The binder covers a largely hydrophobic, mostly helical surface near the N-terminal end of the target sequence, with charged and polar side chains around its rim. The target is a PROP1-like PPR domain-containing protein from Phaseoleae, and the sequence may represent just one domain.

Target sequence: MQVGVALDIVEKMCEAGFTLSTEVLQYILQICEESYEYVLVHQIYSIICHYHLELNGEICRCLVHFFVRMKDFEGAFRMIADLEDMNFKPTTNMYNAIMAGYFREKNISGVLRVLKKMRGANVKPDSQTFSYLIRNCEKEEDIMKVA

Starting minibinder, 76 residues: MDEELERRFEEILRDPRDPEKAARSFRRLLREARERGRGAFDRFIEKILVRLIAEVAYGVSPELVREFVDVIIEAR

Folding the sequences together gives this model.
Amino acid sequence: MQVGVALDIVEKMCEAGFTLSTEVLQYILQICEESYEYVLVHQIYSIICHYHLELNGEICRCLVHFFVRMKDFEGAFRMIADLEDMNFKPTTNMYNAIMAGYFREKNISGVLRVLKKMRGANVKPDSQTFSYLIRNCEKEEDIMKVA
Amino acid sequence: MDEELERRFEEILRDPRDPEKAARSFRRLLREARERGRGAFDRFIEKILVRLIAEVAYGVSPELVREFVDVIIEAR
Repeated sequence: MQVGVALDIVEKMCEAGFTLSTEVLQYILQICEESYEYVLVHQIYSIICHYHLELNGEICRCLVHFFVRMKDFEGAFRMIADLEDMNFKPTTNMYNAIMAGYFREKNISGVLRVLKKMRGANVKPDSQTFSYLIRNCEKEEDIMKVA
Repeated sequence: MDEELERRFEEILRDPRDPEKAARSFRRLLREARERGRGAFDRFIEKILVRLIAEVAYGVSPELVREFVDVIIEAR
């Protein structure tokens, strides 16, 4: 509740013409995470897009994490597309966060979708990316054995 | 120099007994920041904004912060 009031104040300042720094955005995301208010990600992202607020890698990683916690995978991919349109290169950590979410949902087609997106964007997988792929293969293998 | 403005802001926030006096003191502080130039004003607002957000999110004085925000917008 009080975090929502803080966002209303921030939006009022943006309407008045103030620009919010990445430090302010990072703090807002921090308090949302500490209070488990992941649903506020939609309001936060709306403010960022509407007022053209500055982004950095940490802010983007946090936003993706919040979308994934809300199980809004399409929102996470839309954000990736928006970043590419702004010439901001999505990072391996952002894709890994989406992949981790699909893995938790046991959604192998989602994991493969993320990998395809990474290849198309020329974003290199890292050891964590490969761990999700290996775990999926082992899981399917176990299921096939039982069948 | 900018640290002086921030220290005075913290003193205003820590003595909440009289909200109207706090608002007057804050308005005076903003005027002083504005007199140092638009860049100094903007830097000062940027530095205190995190503190104002924290006060709303964790503190018990959201009405004082709303008043301060109104004063900031007016001062711009």

Helix 3 of the binder lays Leu49, Val50, Ile53 and Val56 across a patch that includes target Ile9, Met13, Val24 and Tyr27. Helix 4 adds Val69, Ile72 and Ile73, along with a salt bridge from Asp70 to target Lys12. All structures and all changes in binding here are computed, and none is confirmed by measurement. Each mutant is built from and compared with the reference, the best design so far, beginning with the starting sequence.

The first mutant carries Ile73Met and Arg76Tyr. Predicted binding is greatly reduced. In the reference, Ile73 rests on target Lys12 and Ala16, and Arg76 hydrogen-bonds to the backbone of target Gly17. The mutant has no reliable bound structure, so its contacts cannot show which mutation is responsible.

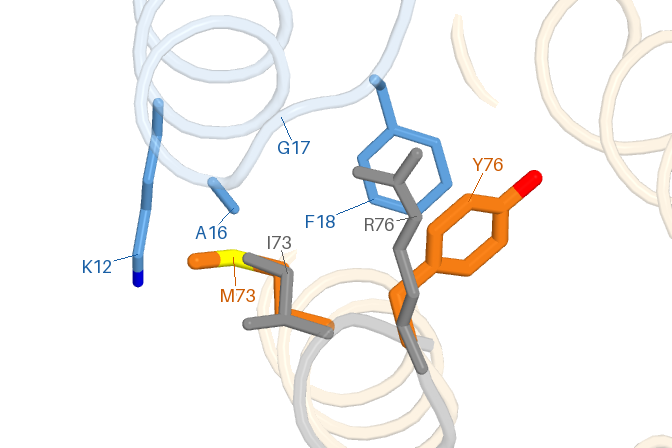
Ile73Met and Arg76Tyr beside target Lys12, Ala16, Gly17 and Phe18, with old side chains in gray, new ones in orange and target residues in blue. Dashes in these pictures mark polar contacts in a single prediction; the discussion ignores those that don't recur across predictions.

Ile45Val, Glu46Gln, Leu49Tyr and Ile73Thr come together, and predicted affinity is far lower. The binder can no longer be placed with confidence. Leu49 normally sits against target Met13 and Val24, where a larger, hydroxyl-bearing tyrosine may fit poorly, while the mutations at 45 and 73 both trim hydrophobic surface.

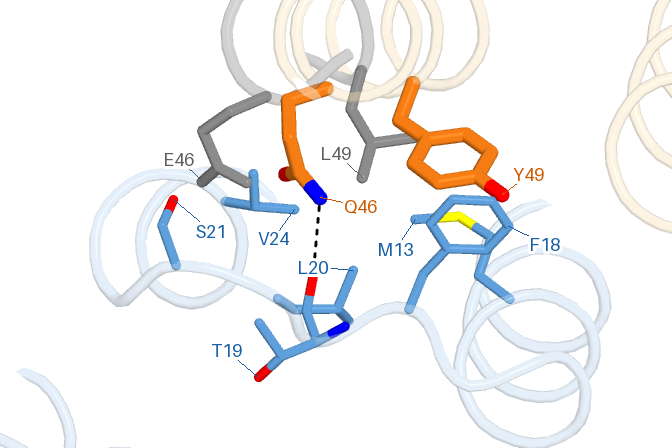
Leu49Tyr and Glu46Gln with target Met13, Ser21 and Val24.

With Ile53Leu and Val56Ala, the modelled interaction gets stronger. Leu53 keeps the isoleucine's contacts with target Val10, Tyr27 and Ile28 and also reaches Ala6 and Ile9. Ala56 gives up target Val5 and Ile9, retaining Ala6. The smaller side chain may make room for leucine one helical turn away, though their effects are not separated. Binder Arg66 also gains a salt bridge to target Asp8. This mutant becomes the reference.

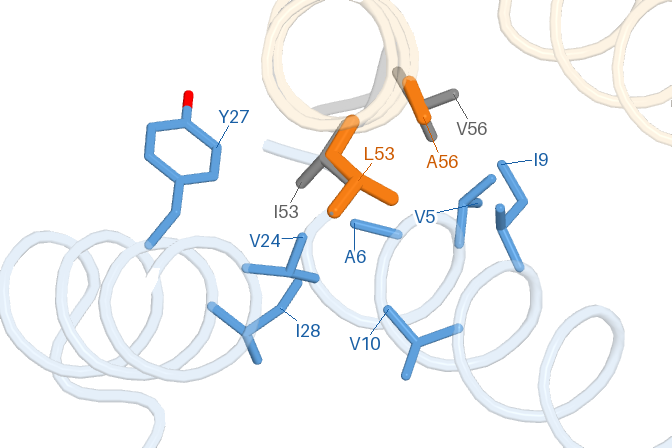
Ile53Leu and Val56Ala among target Ala6, Ile9, Val10, Tyr27 and Ile28.

Val50Arg paired with Pro62Leu lowers predicted affinity. Val50 touches target Glu23, Val24 and Tyr27, whereas arginine keeps only Tyr27 and forms no salt bridge with the glutamate. Position 62 shifts from target Gln2 to Val5, and binder Glu46 ends up near target Glu23. Both poorer packing and repulsion between these acids could contribute.

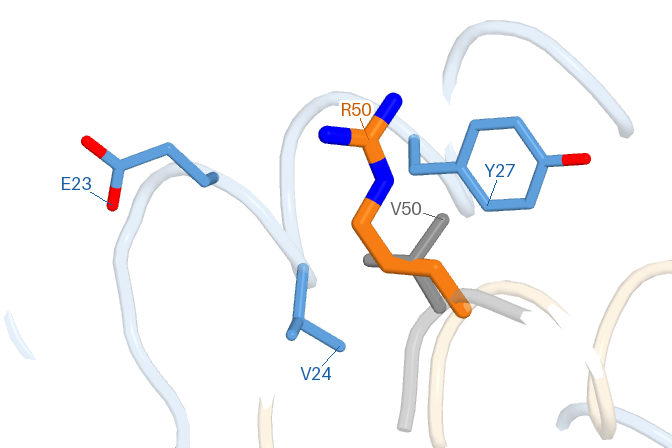
Val50Arg facing target Glu23, Val24 and Tyr27.

The next mutant combines Ala57Ser, Gly59Gln, Ile72Val and Ile73Val. Its modelled interaction is much weaker, and no dependable pose emerges. In the reference, Ile72 covers target Phe18 and Ile73 covers target Lys12 and Ala16. Shortening both might loosen helix 4, but the mutations near target Gln2 could matter too.

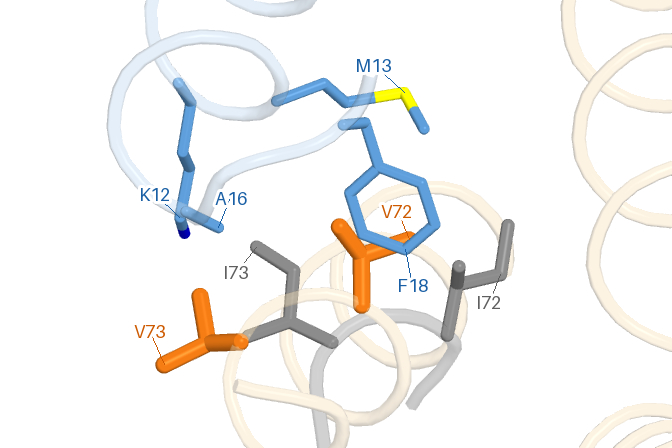
Ile73Val and Ile72Val laid onto the earlier design's pose, near target Lys12, Met13, Ala16 and Phe18.

Leu49Asn and Tyr58Phe reduce predicted binding sharply. Asn49 still meets target Met13 but loses Val24, and it brings an amide into nonpolar surroundings, where shedding water is probably costly. Phe58 stays against target Met1 and Ile31 but lacks the hydroxyl that bonded to target Glu34.

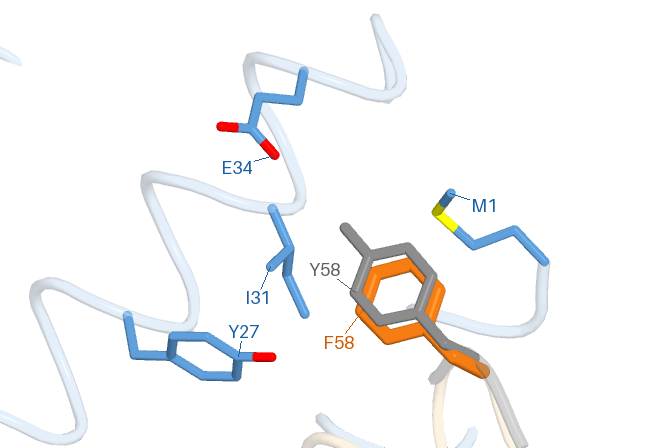
Tyr58Phe with target Met1, Tyr27, Ile31 and Glu34.

For Leu53Met with Ala56Arg, predicted affinity is much lower. Methionine picks up target Met1 but lets go of Ile9 and Val10. Arg56 finds no lasting partner where alanine touched target Ala6, and binder Tyr58 loses target Ile31 and Glu34. A long, charged side chain may be hard to accommodate where the helices come so close.

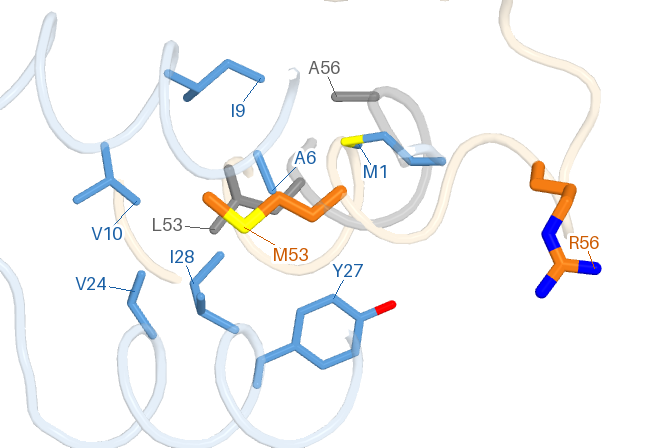
Leu53Met and Ala56Arg near target Met1, Ala6, Ile9, Val10 and Tyr27.

Arg66Glu and Val69Gly make the modelled interaction far weaker. Glu66 trades the salt bridge to target Asp8 for contact with Val5 and Ile9. Gly69 only grazes target Ile9, which valine covered, and binder Leu53 loses target Ile9 and Val10. Glycine could both leave a cavity and destabilize helix 4, although its share of the effect is not isolated.

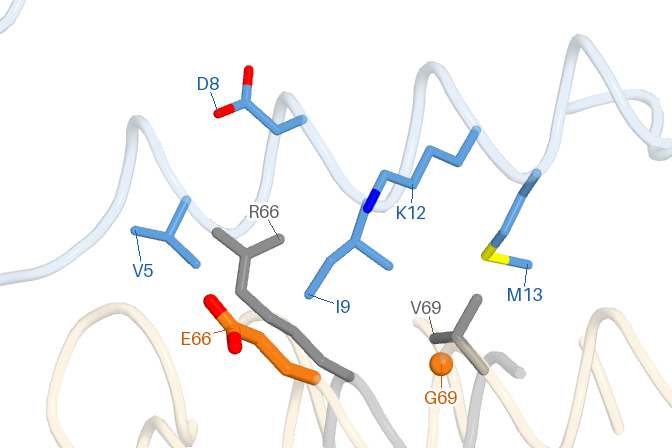
Arg66Glu and Val69Gly opposite target Val5, Asp8 and Ile9.

Ala56Ile comes with Ala57Ser, and predicted binding is reduced. Ile56 contacts target Gln2, Val5 and Ile9 in place of Ala6, while binder Leu53 loses Ile9. Ser57 touches target Met1 but no longer makes the backbone hydrogen bond to Gln2. The pattern suggests that a bulky residue at 56 competes with Leu53 for the same surface.

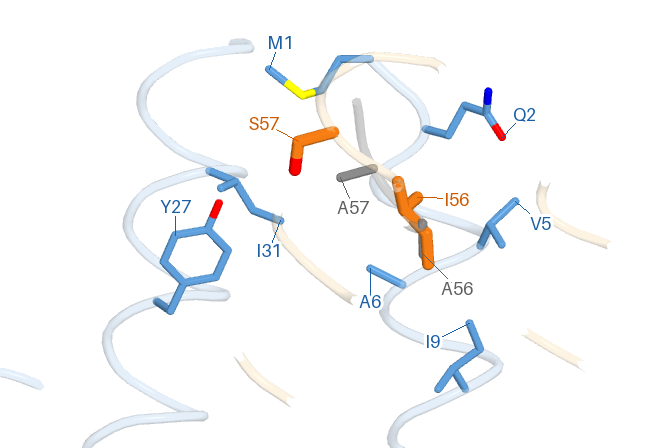
Ala56Ile and Ala57Ser beside target Met1, Gln2, Val5 and Ile9.

A mutant with Ala54Val and Ala56Val has far lower predicted affinity. Position 54 stays on target Tyr27. The restored Val56 regains target Val5 and Ile9, and binder Leu53 again loses Ile9, which supports the idea of competition. Binder Glu46 also approaches the like charge of target Glu23. A penalty from the extra bulk at 54 cannot be excluded.

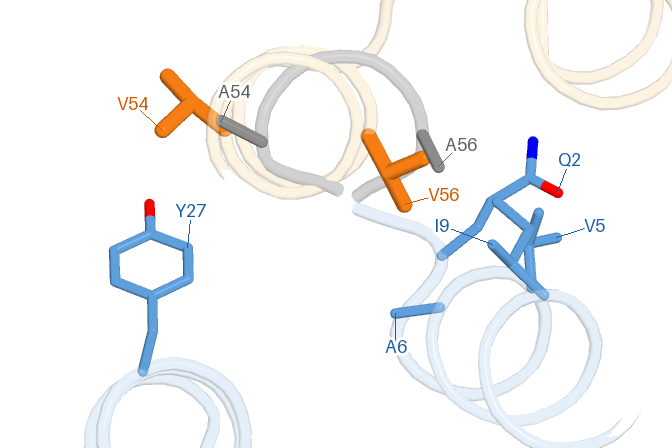
Ala56Val and Ala54Val with target Val5, Ala6, Ile9 and Tyr27.

Ala57Tyr and Arg76Gln leave predicted binding essentially unchanged. Tyrosine spreads over target Met1, Gln2, Val3 and Ile31, but the backbone bond to Gln2 goes, as do the contacts of binder Ala56 with target Ala6 and binder Tyr58 with target Ile31. These gains and losses may cancel. Gln76 preserves arginine's contacts with target Ala16 and Phe18. The reference stays as it is.

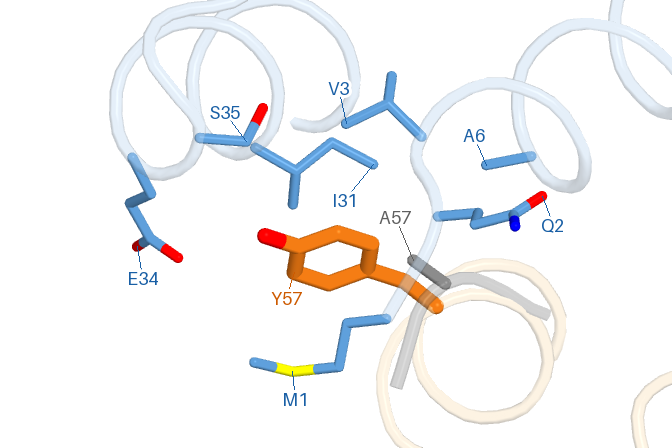
Ala57Tyr against target Met1, Gln2, Val3 and Ile31.

With Ala57Asp and Ile72Lys, the modelled interaction gets much weaker. The binder adopts a different pose, with Asp57 in a backbone hydrogen bond to target Arg119 and Lys72 against target Ile134. Their former partners, target Gln2 and Phe18, are left behind, perhaps because the original site tolerates the added charges poorly.

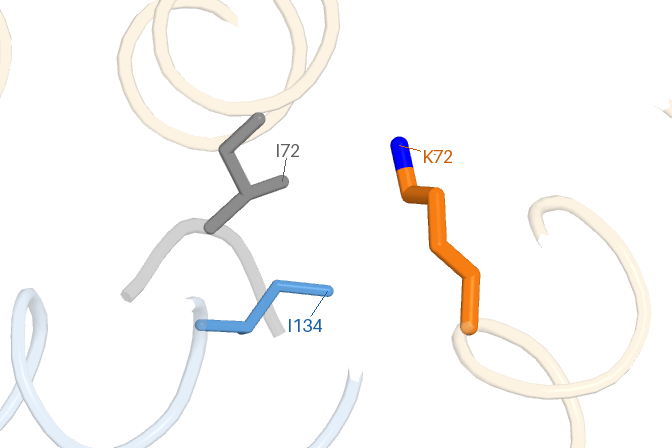
Ile72Lys beside target Ile134, with the old binder laid onto the new pose.

Asp15Asn, Glu46Asn, Arg66Glu and Arg76Lys are introduced together. Predicted binding is improved. Glu46 has no stable contact in the reference, but Asn46 hydrogen-bonds to the backbone of target Thr19 and Ser21 and to the serine side chain, and nestles against Leu20 and Val24. A short, neutral amide can both donate and accept hydrogen bonds, which plausibly suits this loop near the acidic target Glu23. Lys76 lies along target Ala16, Gly17 and Phe18 without arginine's hydrogen bond, Glu66 loses the bridge to target Asp8, and position 15 remains without a steady partner. Asn46 is the likeliest contributor, though untested alone. All four mutations pass into the reference.

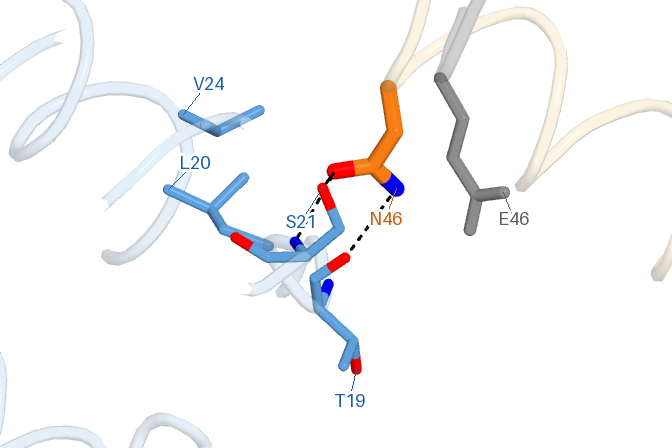
Glu46Asn with target Thr19, Leu20, Ser21 and Val24.

Leu49Phe, Leu53Phe, Val69Met and Ile72Trp give far lower predicted affinity. No trustworthy complex is obtained. The original side chains cover the middle of the patch, including target Ile9, Val10, Met13 and Phe18, and enlarging them all at once probably overfills the interface.

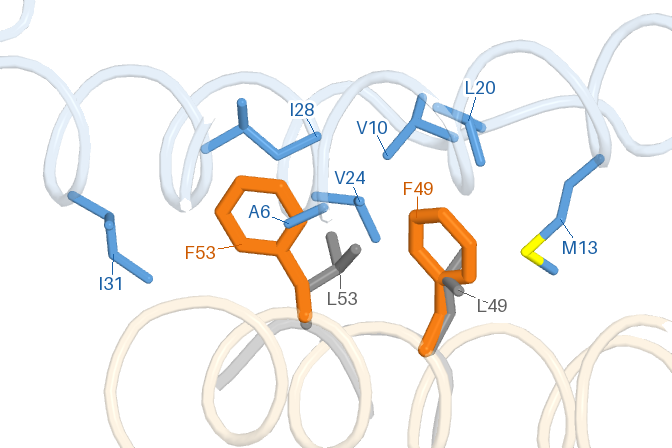
Leu53Phe and Leu49Phe among target Ala6, Val10, Met13 and Val24.

After Val50Ile and Tyr58Arg, predicted affinity is higher. Ile50 meets target Glu23, Val24 and Tyr27 just as valine does, and its extra carbon may fill that space better. Arg58 has no persistent contact, giving up tyrosine's hold on target Met1, Ile31 and Glu34, while binder Ala57 gains Met1. The contacts do not clearly explain the gain. The reference now includes both mutations.

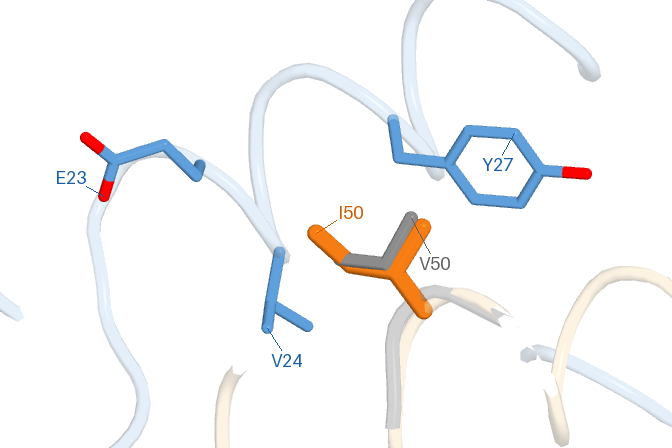
Val50Ile next to target Glu23, Val24 and Tyr27.

Asp70Glu and Ile72Tyr weaken the modelled interaction greatly. Glu70 keeps the charge but loses the salt bridge to target Lys12. Tyr72 still touches target Met13 and Phe18, yet binder Ile45 loses Phe18 and binder Asn46 loses target Thr19 and Leu20. The larger ring may push the target's loop away from helix 3.

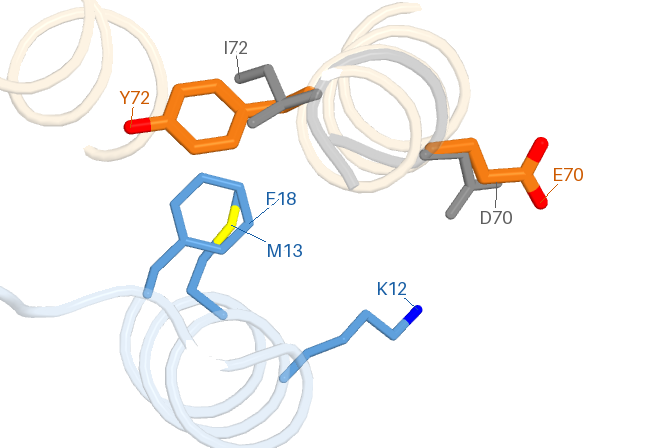
Ile72Tyr and Asp70Glu with target Lys12, Met13 and Phe18.

In the mutant carrying Phe41Trp, Ala57Glu, Val65Met and Val69Ile, predicted binding is reduced. Trp41 makes fuller contact with target Phe18, and Ile69 adds target Met13. However, Met65 has no steady partner, and Glu57 only skims the surface, losing alanine's packing with target Met1 and its backbone bond to Gln2. Those losses may outweigh the added hydrophobic contact.

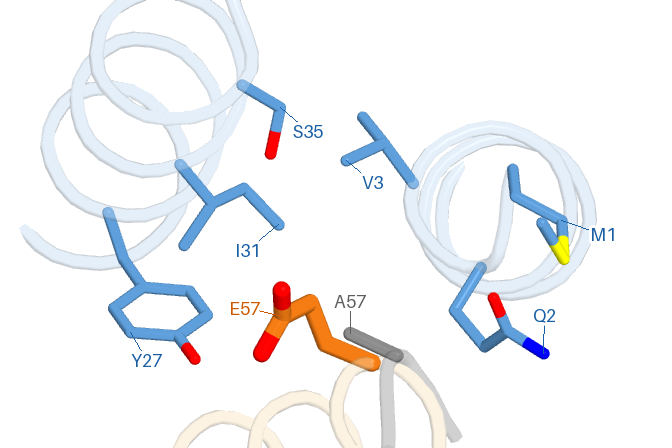
Ala57Glu near target Met1, Gln2, Val3, Tyr27 and Ile31.

Leu49Phe is paired with Ile73Arg, and predicted affinity is much lower. Phe49 extends beyond target Met13 and Val24 to Ile9, Val10 and Leu20, though touching more residues need not mean a better fit. Arg73 merely brushes target Lys12 and Ala16, and binder Asp70 loses its salt bridge. A positive charge beside the target's lysine could be disruptive, as could crowding by the ring.

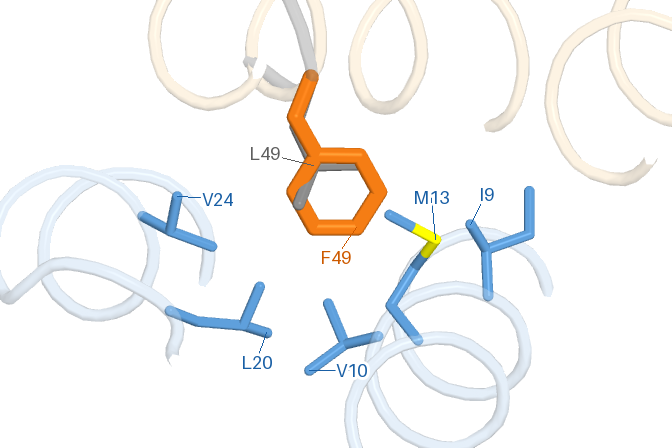
Leu49Phe among target Ile9, Val10, Met13, Leu20 and Val24.

Ile50Ala, Leu53Val, Ala54Arg and Asp70Glu produce a far weaker modelled interaction. Ala50 hardly reaches target Glu23 and Val24, Val53 withdraws from target Ala6, Ile9 and Val10, and binder Asn46 loses its bonds to the target backbone. Arg54 gains a salt bridge to target Glu23, and this time Glu70 keeps the one to target Lys12. These ion pairs apparently cannot replace the lost packing.

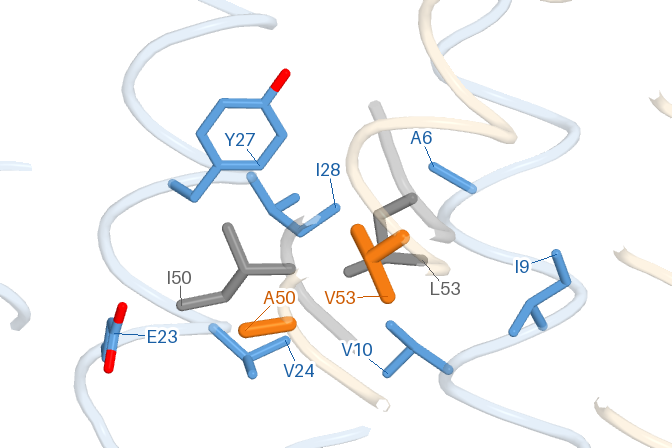
Leu53Val and Ile50Ala with target Ala6, Ile9, Val10, Glu23, Val24 and Tyr27.

The best design overall is the reference established by Val50Ile and Tyr58Arg, which also carries Asp15Asn, Glu46Asn, Ile53Leu, Val56Ala, Arg66Glu and Arg76Lys. Its predicted binding is greatly improved over the start, and its interface is modelled with confidence.

Final sequence: MDEELERRFEEILRNPRDPEKAARSFRRLLREARERGRGAFDRFINKILIRLLAEAARGVSPELVEEFVDVIIEAK

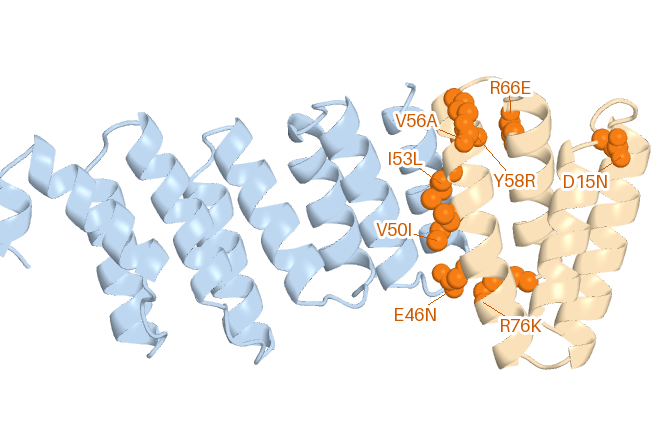
The whole final complex, with the target in pale blue, the binder in pale orange and side chains that differ from the start as orange spheres.

The predictions favor a binder that covers this patch with medium-sized aliphatic side chains, although every mutant changes several residues and so each positional preference is an inference. On helix 3, that means Leu49 against target Met13 and Val24, Ile50 against target Glu23, Val24 and Tyr27, and Leu53 across target Ala6, Ile9, Val10 and Tyr27, with a small alanine at 56 to leave it room. On helix 4, Val69 covers target Ile9, Ile72 joins binder Ile45 on target Phe18, and Ile73 meets target Lys12 and Ala16.

At the rim, the predictions favor short polar side chains with well-placed partners: Asn46 for the target loop from Thr19 to Ser21, and Asp70 for target Lys12. Binder Ala57 and Lys76 cover the edges at target Gln2 and Phe18, while the bonds to target Asp8 and Glu34 appear dispensable. The changes to avoid are aromatic bulk at binder positions 49, 53 and 72, larger residues at 56, shrinking the central side chains, and placing polar or charged groups where hydrophobic ones cover the target.